The target is a plasmid stabilization protein from the Parcubacteria group, possibly a single domain of it, and the starting design is a 91-residue minibinder that meets it with two helices.

Target sequence: MKIIFHRDFHKRYEKMRPSEQKRTDERIRIFQQNRSHPILNNHTLSYPYEGCRSINITGDLRAVFREIAPDVIRFIIAGTHAELYE

Starting design: DPKEEIKIIEEIIKELKSEYNDFIKVLSKENDKVEELILKLEKKGSKKAKKLLKKAIKLYKKLNKKMDKAPNIYAKTKHILKKEIKELESQ

On the binder's first helix, I24 rests against target D60 and H81, while S28 and D32 hydrogen-bond to the backbone of the target's G59–D60 loop. Further along, E35 forms salt bridges with target R23 and R27. On the second helix, Y60 covers target P38 and I39, N64 and D68 make polar contacts among target N41, H43, N56 and R62, and P71 lies against target H81 and Y85.

All structures here are predictions, and every effect on binding is a model's judgment of the interface, not a measurement. Each mutant is built on and compared with the incumbent, the best design up to that point.

What does N21Y/N64L do to the starting design? It is far less likely to bind, by the model, and is dropped. Binder N21 only grazed target A82, whereas N64 lay against target N41 and hydrogen-bonded to target N56. Leucine cannot make that bond, a plausible cause, but the mutant has no reliable placement and the new tyrosine may share the blame.

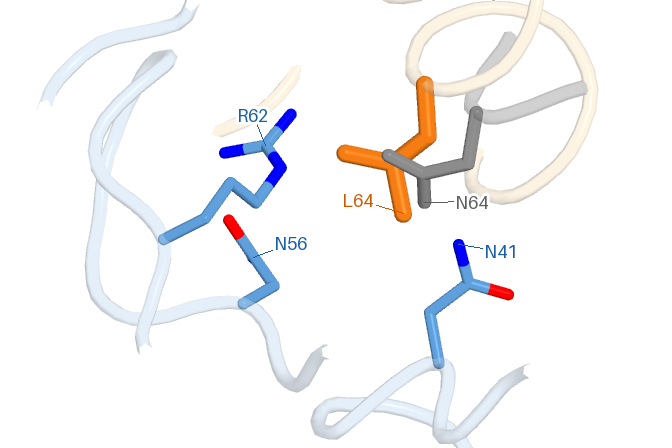
N64L beside target N41, N56 and R62, with the old side chain in gray, the new one in orange and target residues in blue. Here and below, any dashes link polar atoms that lie close in one sampled model; the text goes by what most predictions agree on, which may be fewer bonds.

How does M67P/D68Q fare? The pair is predicted to be very harmful, and the model cannot dock it with confidence. Binder M67 made little contact, but D68 hydrogen-bonded to target N41 and H43 and formed a salt bridge with target R62. Glutamine removes that charge, and proline tends to break a helix, so either could be responsible.

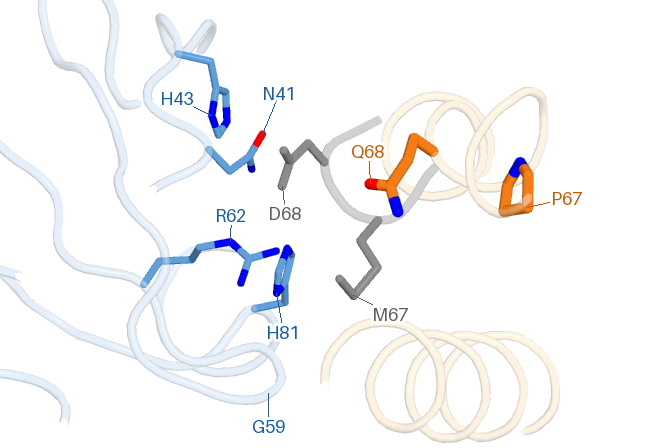
M67P/D68Q laid onto the earlier design's pose, near target N41, H43, G59, R62 and H81.

What about E35F? It is expected to hurt. The binder's glutamate paired with target R23 and R27 and touched target I39. A bulky ring may fit poorly among them, although without a trustworthy pose the cause stays open.

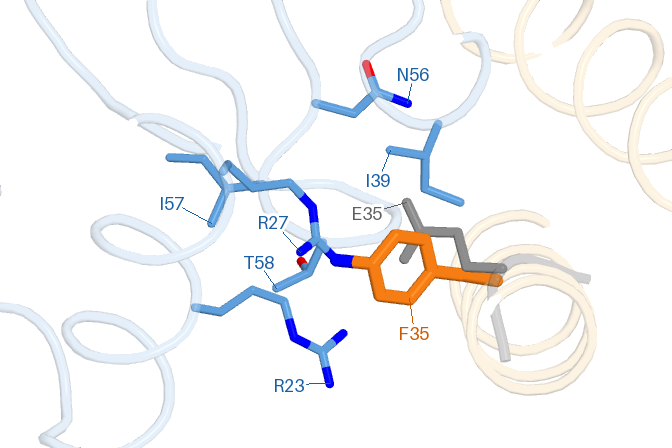
E35F with target R23, R27 and I39 among its neighbors.

What happens with D32H/E35N? The modelled interaction gets weaker, again with no dependable pose. The binder loses the acid that bonded to the backbone of target G59 and the one that paired with target R23 and R27. Their effects cannot be separated here.

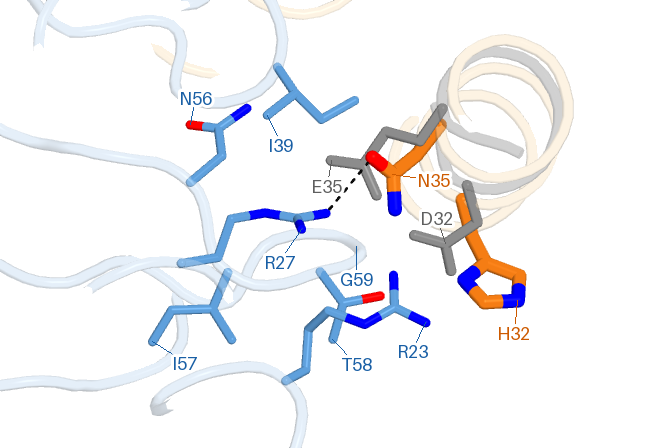
D32H/E35N near target R23, R27, I39, T58 and G59.

Does L52E change anything? It is predicted to be harmless, with no gain either. Neither side chain at this second-helix position keeps contact with the target. Binder K78 picks up a hydrogen bond to the backbone of target E86, but the starting design remains the incumbent.

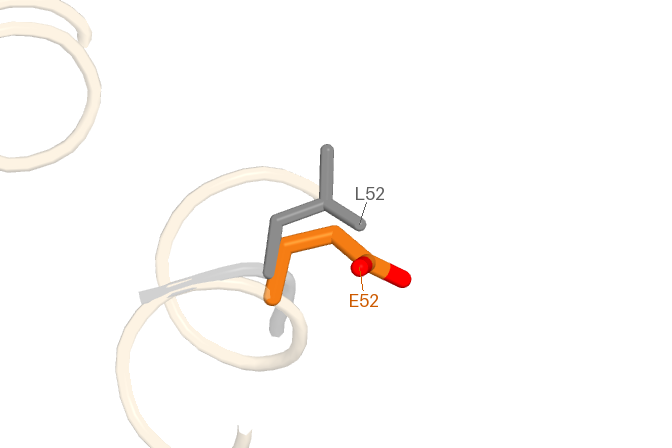
L52E, with no target residue close enough to draw.

And D22A? Predicted binding is about the same, and the mutation is not kept. This first-helix position makes no lasting contact before or after. A new hydrogen bond from binder D68 to target H81 brings no evident benefit.

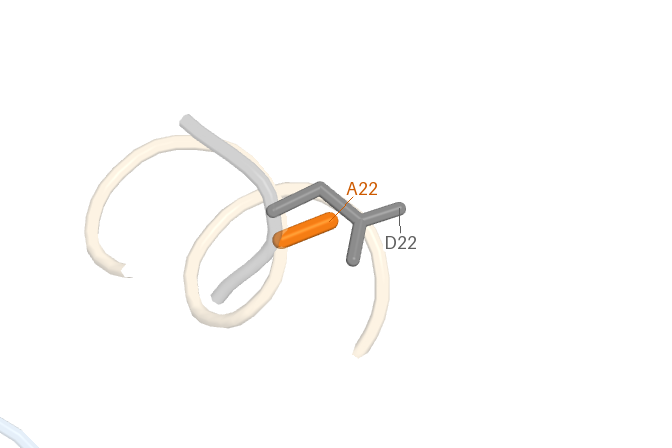
D22A, with no target residue near enough to show.

What comes of K17R/N31I? The mutant is more likely to bind, by the model, and becomes the incumbent. Binder position 17 stays clear of the target, while I31 settles against target G59, which asparagine only brushed. Glycine leaves its backbone exposed for a nonpolar side chain to cover, so I31 is the likelier contributor, though it is not tested alone. Packing of binder I24 on target D60 and of binder Y60 on target P38 is lost.

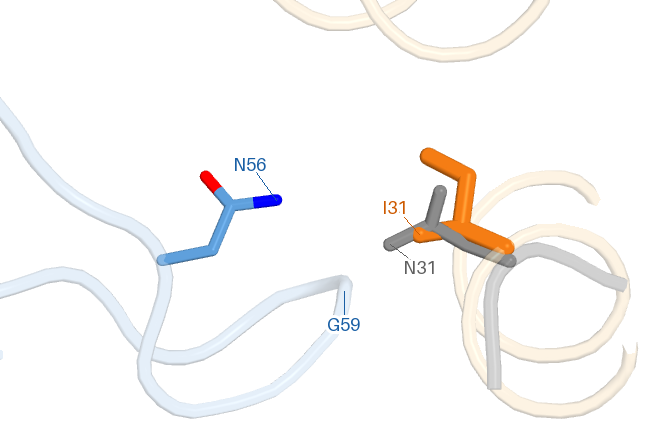
N31I beside target N56 and G59.

How does the new incumbent take P71L? The modelled interaction gets weaker, so proline stays. Leucine touches the same target residues, H81 and Y85, but binder D68 loses its hold on target N41 and H43, and binder I38 leaves target I39. Although binder M67 gains contact with target G59, the larger residue seems to unseat the surrounding interface.

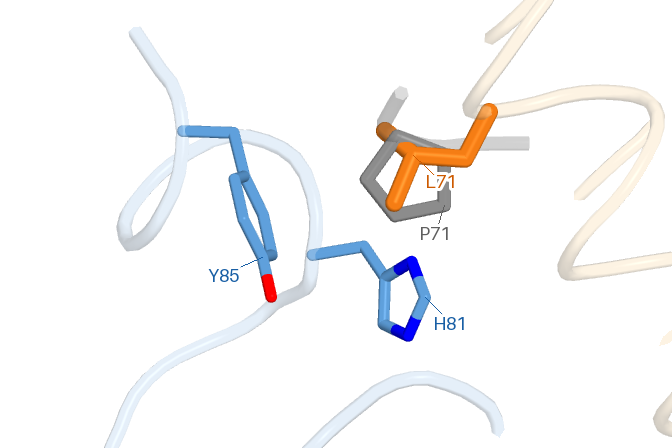
P71L against target H81 and Y85, with the old binder laid onto the new pose.

What is the effect of M67Q/N72E? The pair is expected to help greatly, and both mutations are carried forward. Binder M67 simply lay against target D60 and H81. Glutamine still touches H81 and adds hydrogen bonds to target R62 and the G59 backbone, suggesting that this spot suits a polar tip. Binder E72 keeps the hydrogen bond to target S46 and now rests against it too.

Elsewhere, binder Y74 and A75 reach target Y85 and Y47, and binder S28 switches its bond from target D60 to G59. Binder D68 loses its salt bridge, and binder P71 leaves target H81. With so much shifting, neither mutation can take sole credit.

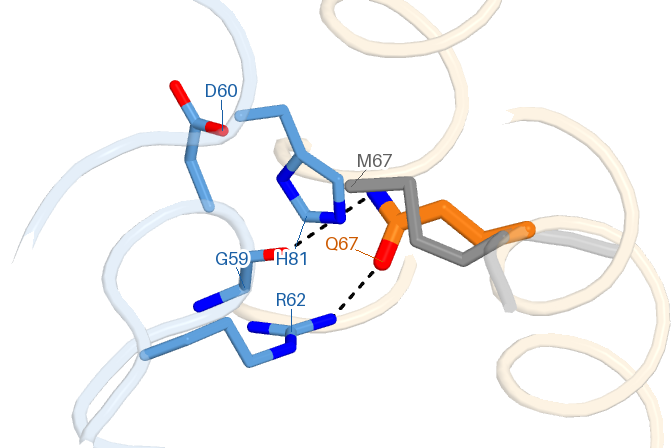
M67Q among target G59, D60, R62 and H81.

What does D68Q do by itself? It is predicted to be harmful and is dropped. The binder's glutamine still touches target H43 but loses the hydrogen bond to target N41. The shorter, charged aspartate apparently has the reach and chemistry this site needs.

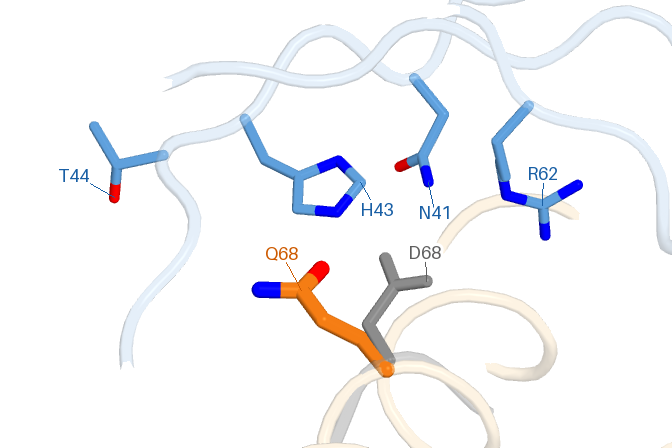
D68Q near target N41, H43, T44 and R62.

How does R17N/P71W turn out? It is much less likely to bind, by the model. Binder position 17 loses only a faint touch on target E86. Tryptophan spreads over target H81, A82, Y85 and E86, and binder L39 meets target I39, but binder I24 comes off target H81 and binder S28 loses its contacts with target G59 and D60. As with leucine, bulk at 71 appears to cost contacts elsewhere, though R17N may contribute.

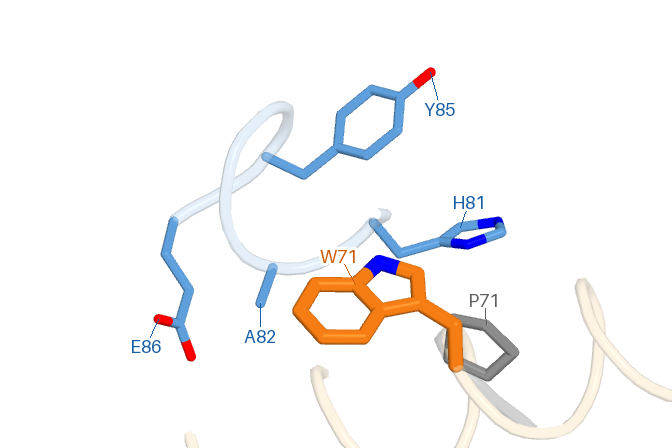
P71W with target H81, A82, Y85 and E86, the old binder laid onto the new pose.

And Y20K/N64A? The modelled interaction gets much weaker, and no convincing pose emerges. Binder Y20 only skimmed target H81 and Y85, while alanine removes N64's contacts with target N41 and N56. Both mutants lacking N64 fare badly, which points to the asparagine, but each carries another mutation.

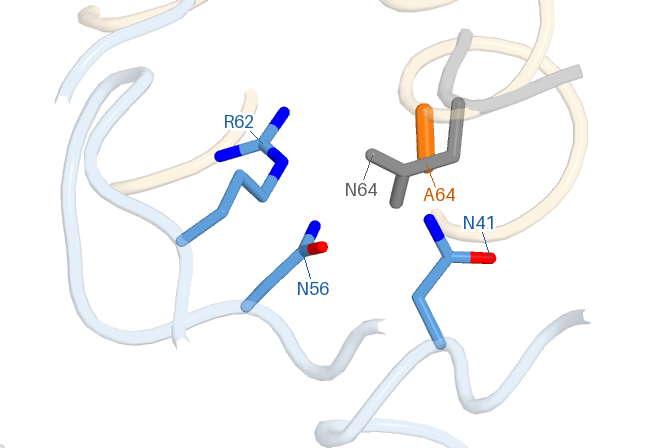
N64A near target N41, N56 and R62.

Where does E72D/K76Y lead? The pair is expected to hurt and is not kept. The binder's shorter aspartate still hydrogen-bonds to target S46 but no longer rests against it, and Y76 loses the contact lysine had with target Y47. Either loss could matter.

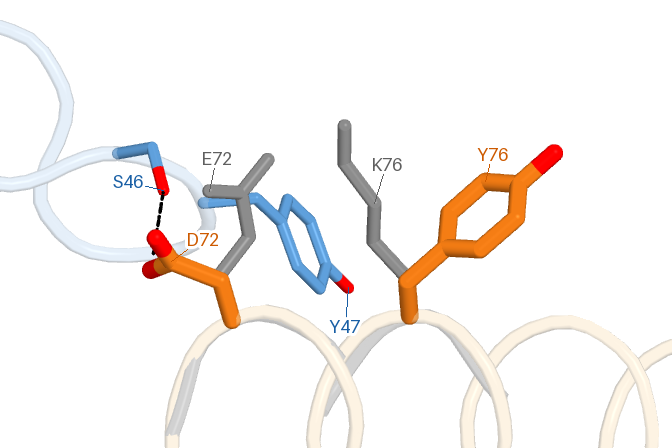
E72D/K76Y beside target S46 and Y47.

Does H79L make a difference? It is predicted to be harmless, and the incumbent stands. The binder's histidine both touched and hydrogen-bonded to target Y47. Leucine keeps only the packing, so the bond appears dispensable.

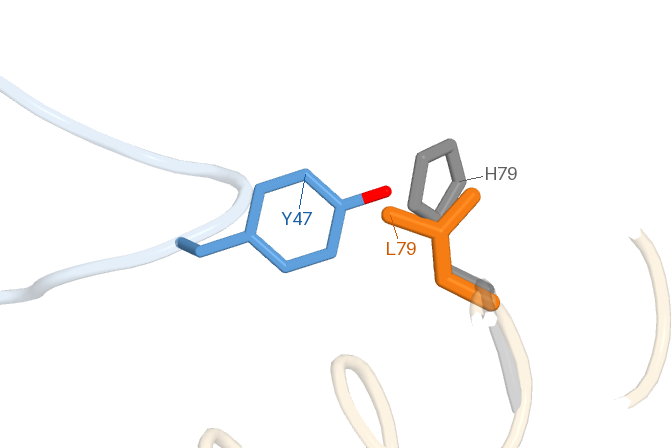
H79L next to target Y47.

What does the model make of E35G? The mutation is predicted to be helpful and joins the incumbent. Glycine gives up the salt bridges to target R23 and R27 and hardly reaches target I39. Binder L39 replaces binder I38 against that isoleucine, binder D32 meets target T58, and binder Y20 settles on target H81. Removing the side chain may let the first helix seat better, which would fit the poorer predictions with phenylalanine or asparagine here. The salt bridges are evidently not required.

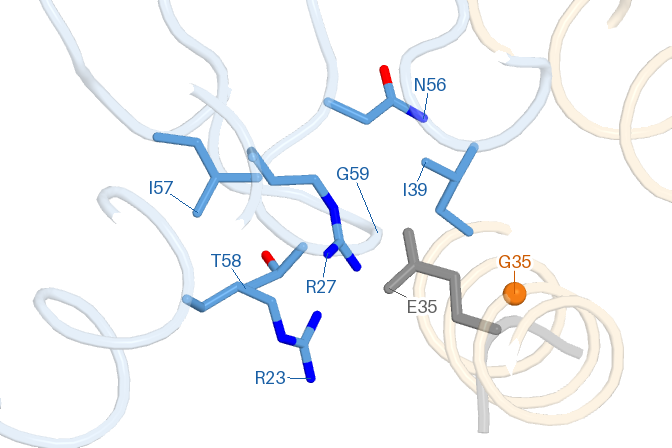
E35G near target R23, R27, I39 and T58.

What follows from K40E/K78V? The mutant is about as likely to bind, by the model, and is set aside. Binder position 40 makes no stable contact either way. Valine loses K78's hydrogen bonds to the backbone of target Y85 and E86, while binder R17 gains bonds to the backbone of target A82 and Y85, perhaps compensating.

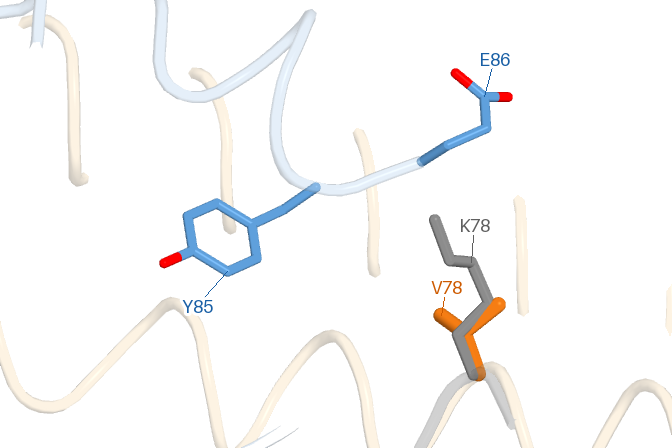
K78V by target Y85 and E86.

How does D32H do alone? The modelled interaction gets weaker, so aspartate stays. In the incumbent, binder D32 forms a salt bridge with target R23, touches target T58 and bonds to the target G59 backbone. Histidine bonds to both T58 and G59 but loses the salt bridge, and binder S28 and I31 come away from G59. The ring may crowd its neighbors off the loop.

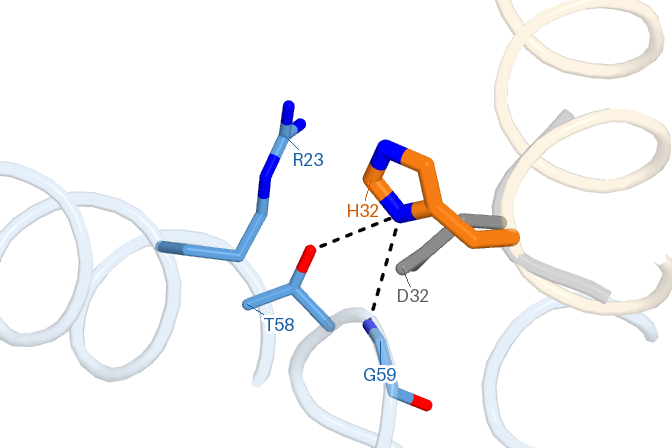
D32H with target R23, T58 and G59.

What about Y20F? It is expected to help, and the mutant becomes the incumbent. The binder's tyrosine lay against target H81, and phenylalanine reaches both H81 and Y85. Without the hydroxyl, the ring probably nestles more easily against these aromatic side chains.

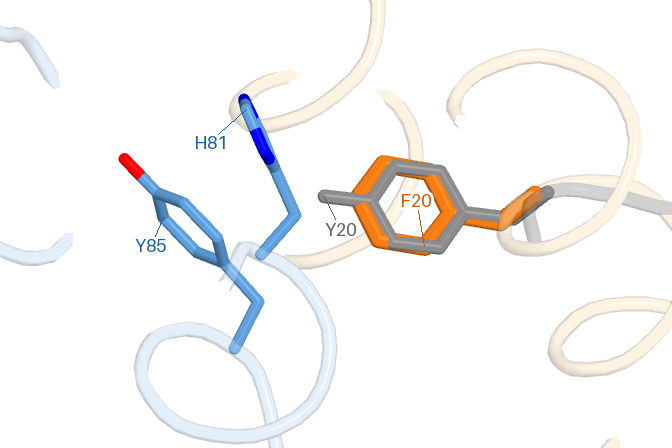
Y20F against target H81 and Y85.

What does K76Y do on its own? Predicted binding is essentially unchanged, and lysine is retained. The binder's tyrosine only grazes target Y47, so close contact here seems optional. That makes E72D the likelier cause of the predicted harm from E72D/K76Y, although the incumbent has since changed.

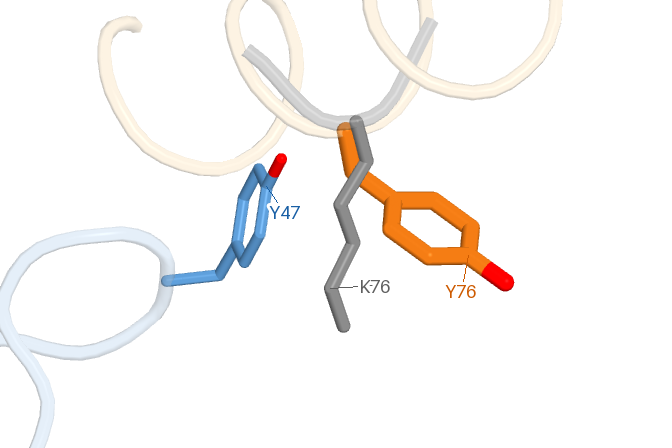
K76Y near target Y47.

The best design overall carries K17R/Y20F/N31I/E35G/M67Q/N72E. Its modelled interface is confident, and it is far more likely to bind than the start, by the model.

Final design: DPKEEIKIIEEIIKELRSEFNDFIKVLSKEIDKVGELILKLEKKGSKKAKKLLKKAIKLYKKLNKKQDKAPEIYAKTKHILKKEIKELESQ

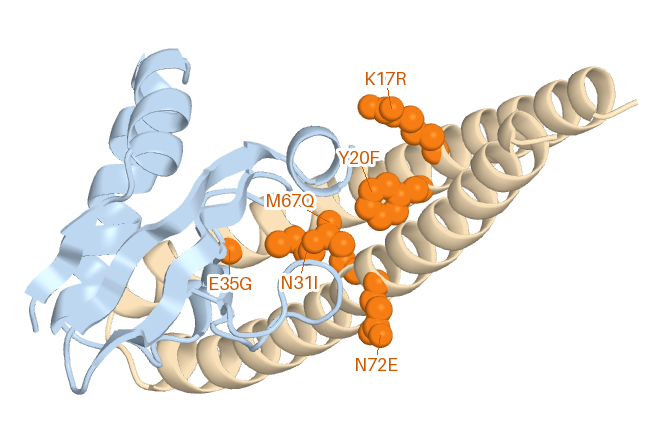
The final complex, with the target in pale blue, the binder in pale orange and side chains that differ from the start as orange spheres.

For this target, the predictions favor a first helix that fits closely along the T58–D60 loop, with binder S28 and D32 bonding to its backbone, nonpolar I31 covering target G59, and glycine at binder position 35. Against target H81 and Y85, they favor phenylalanine at binder position 20 and compact proline at 71.

On the second helix, they favor polar side chains of the proper length: binder N64 and D68 at target N41, N56 and H43, Q67 at target G59 and R62, and E72 at target S46. The case for D68 is direct, while the others rest on paired mutations. Binder Y60 covers target P38 and I39 in the final model but is never varied. Binder positions 22, 40, 52, 76, 78 and 79 tolerate the substitutions tried.

The predictions argue against added bulk at binder positions 32, 35 and 71, against glutamine at 68 and, less certainly, against nonpolar residues at 64. Extra contacts at one position are not expected to help if they pull other residues off the target.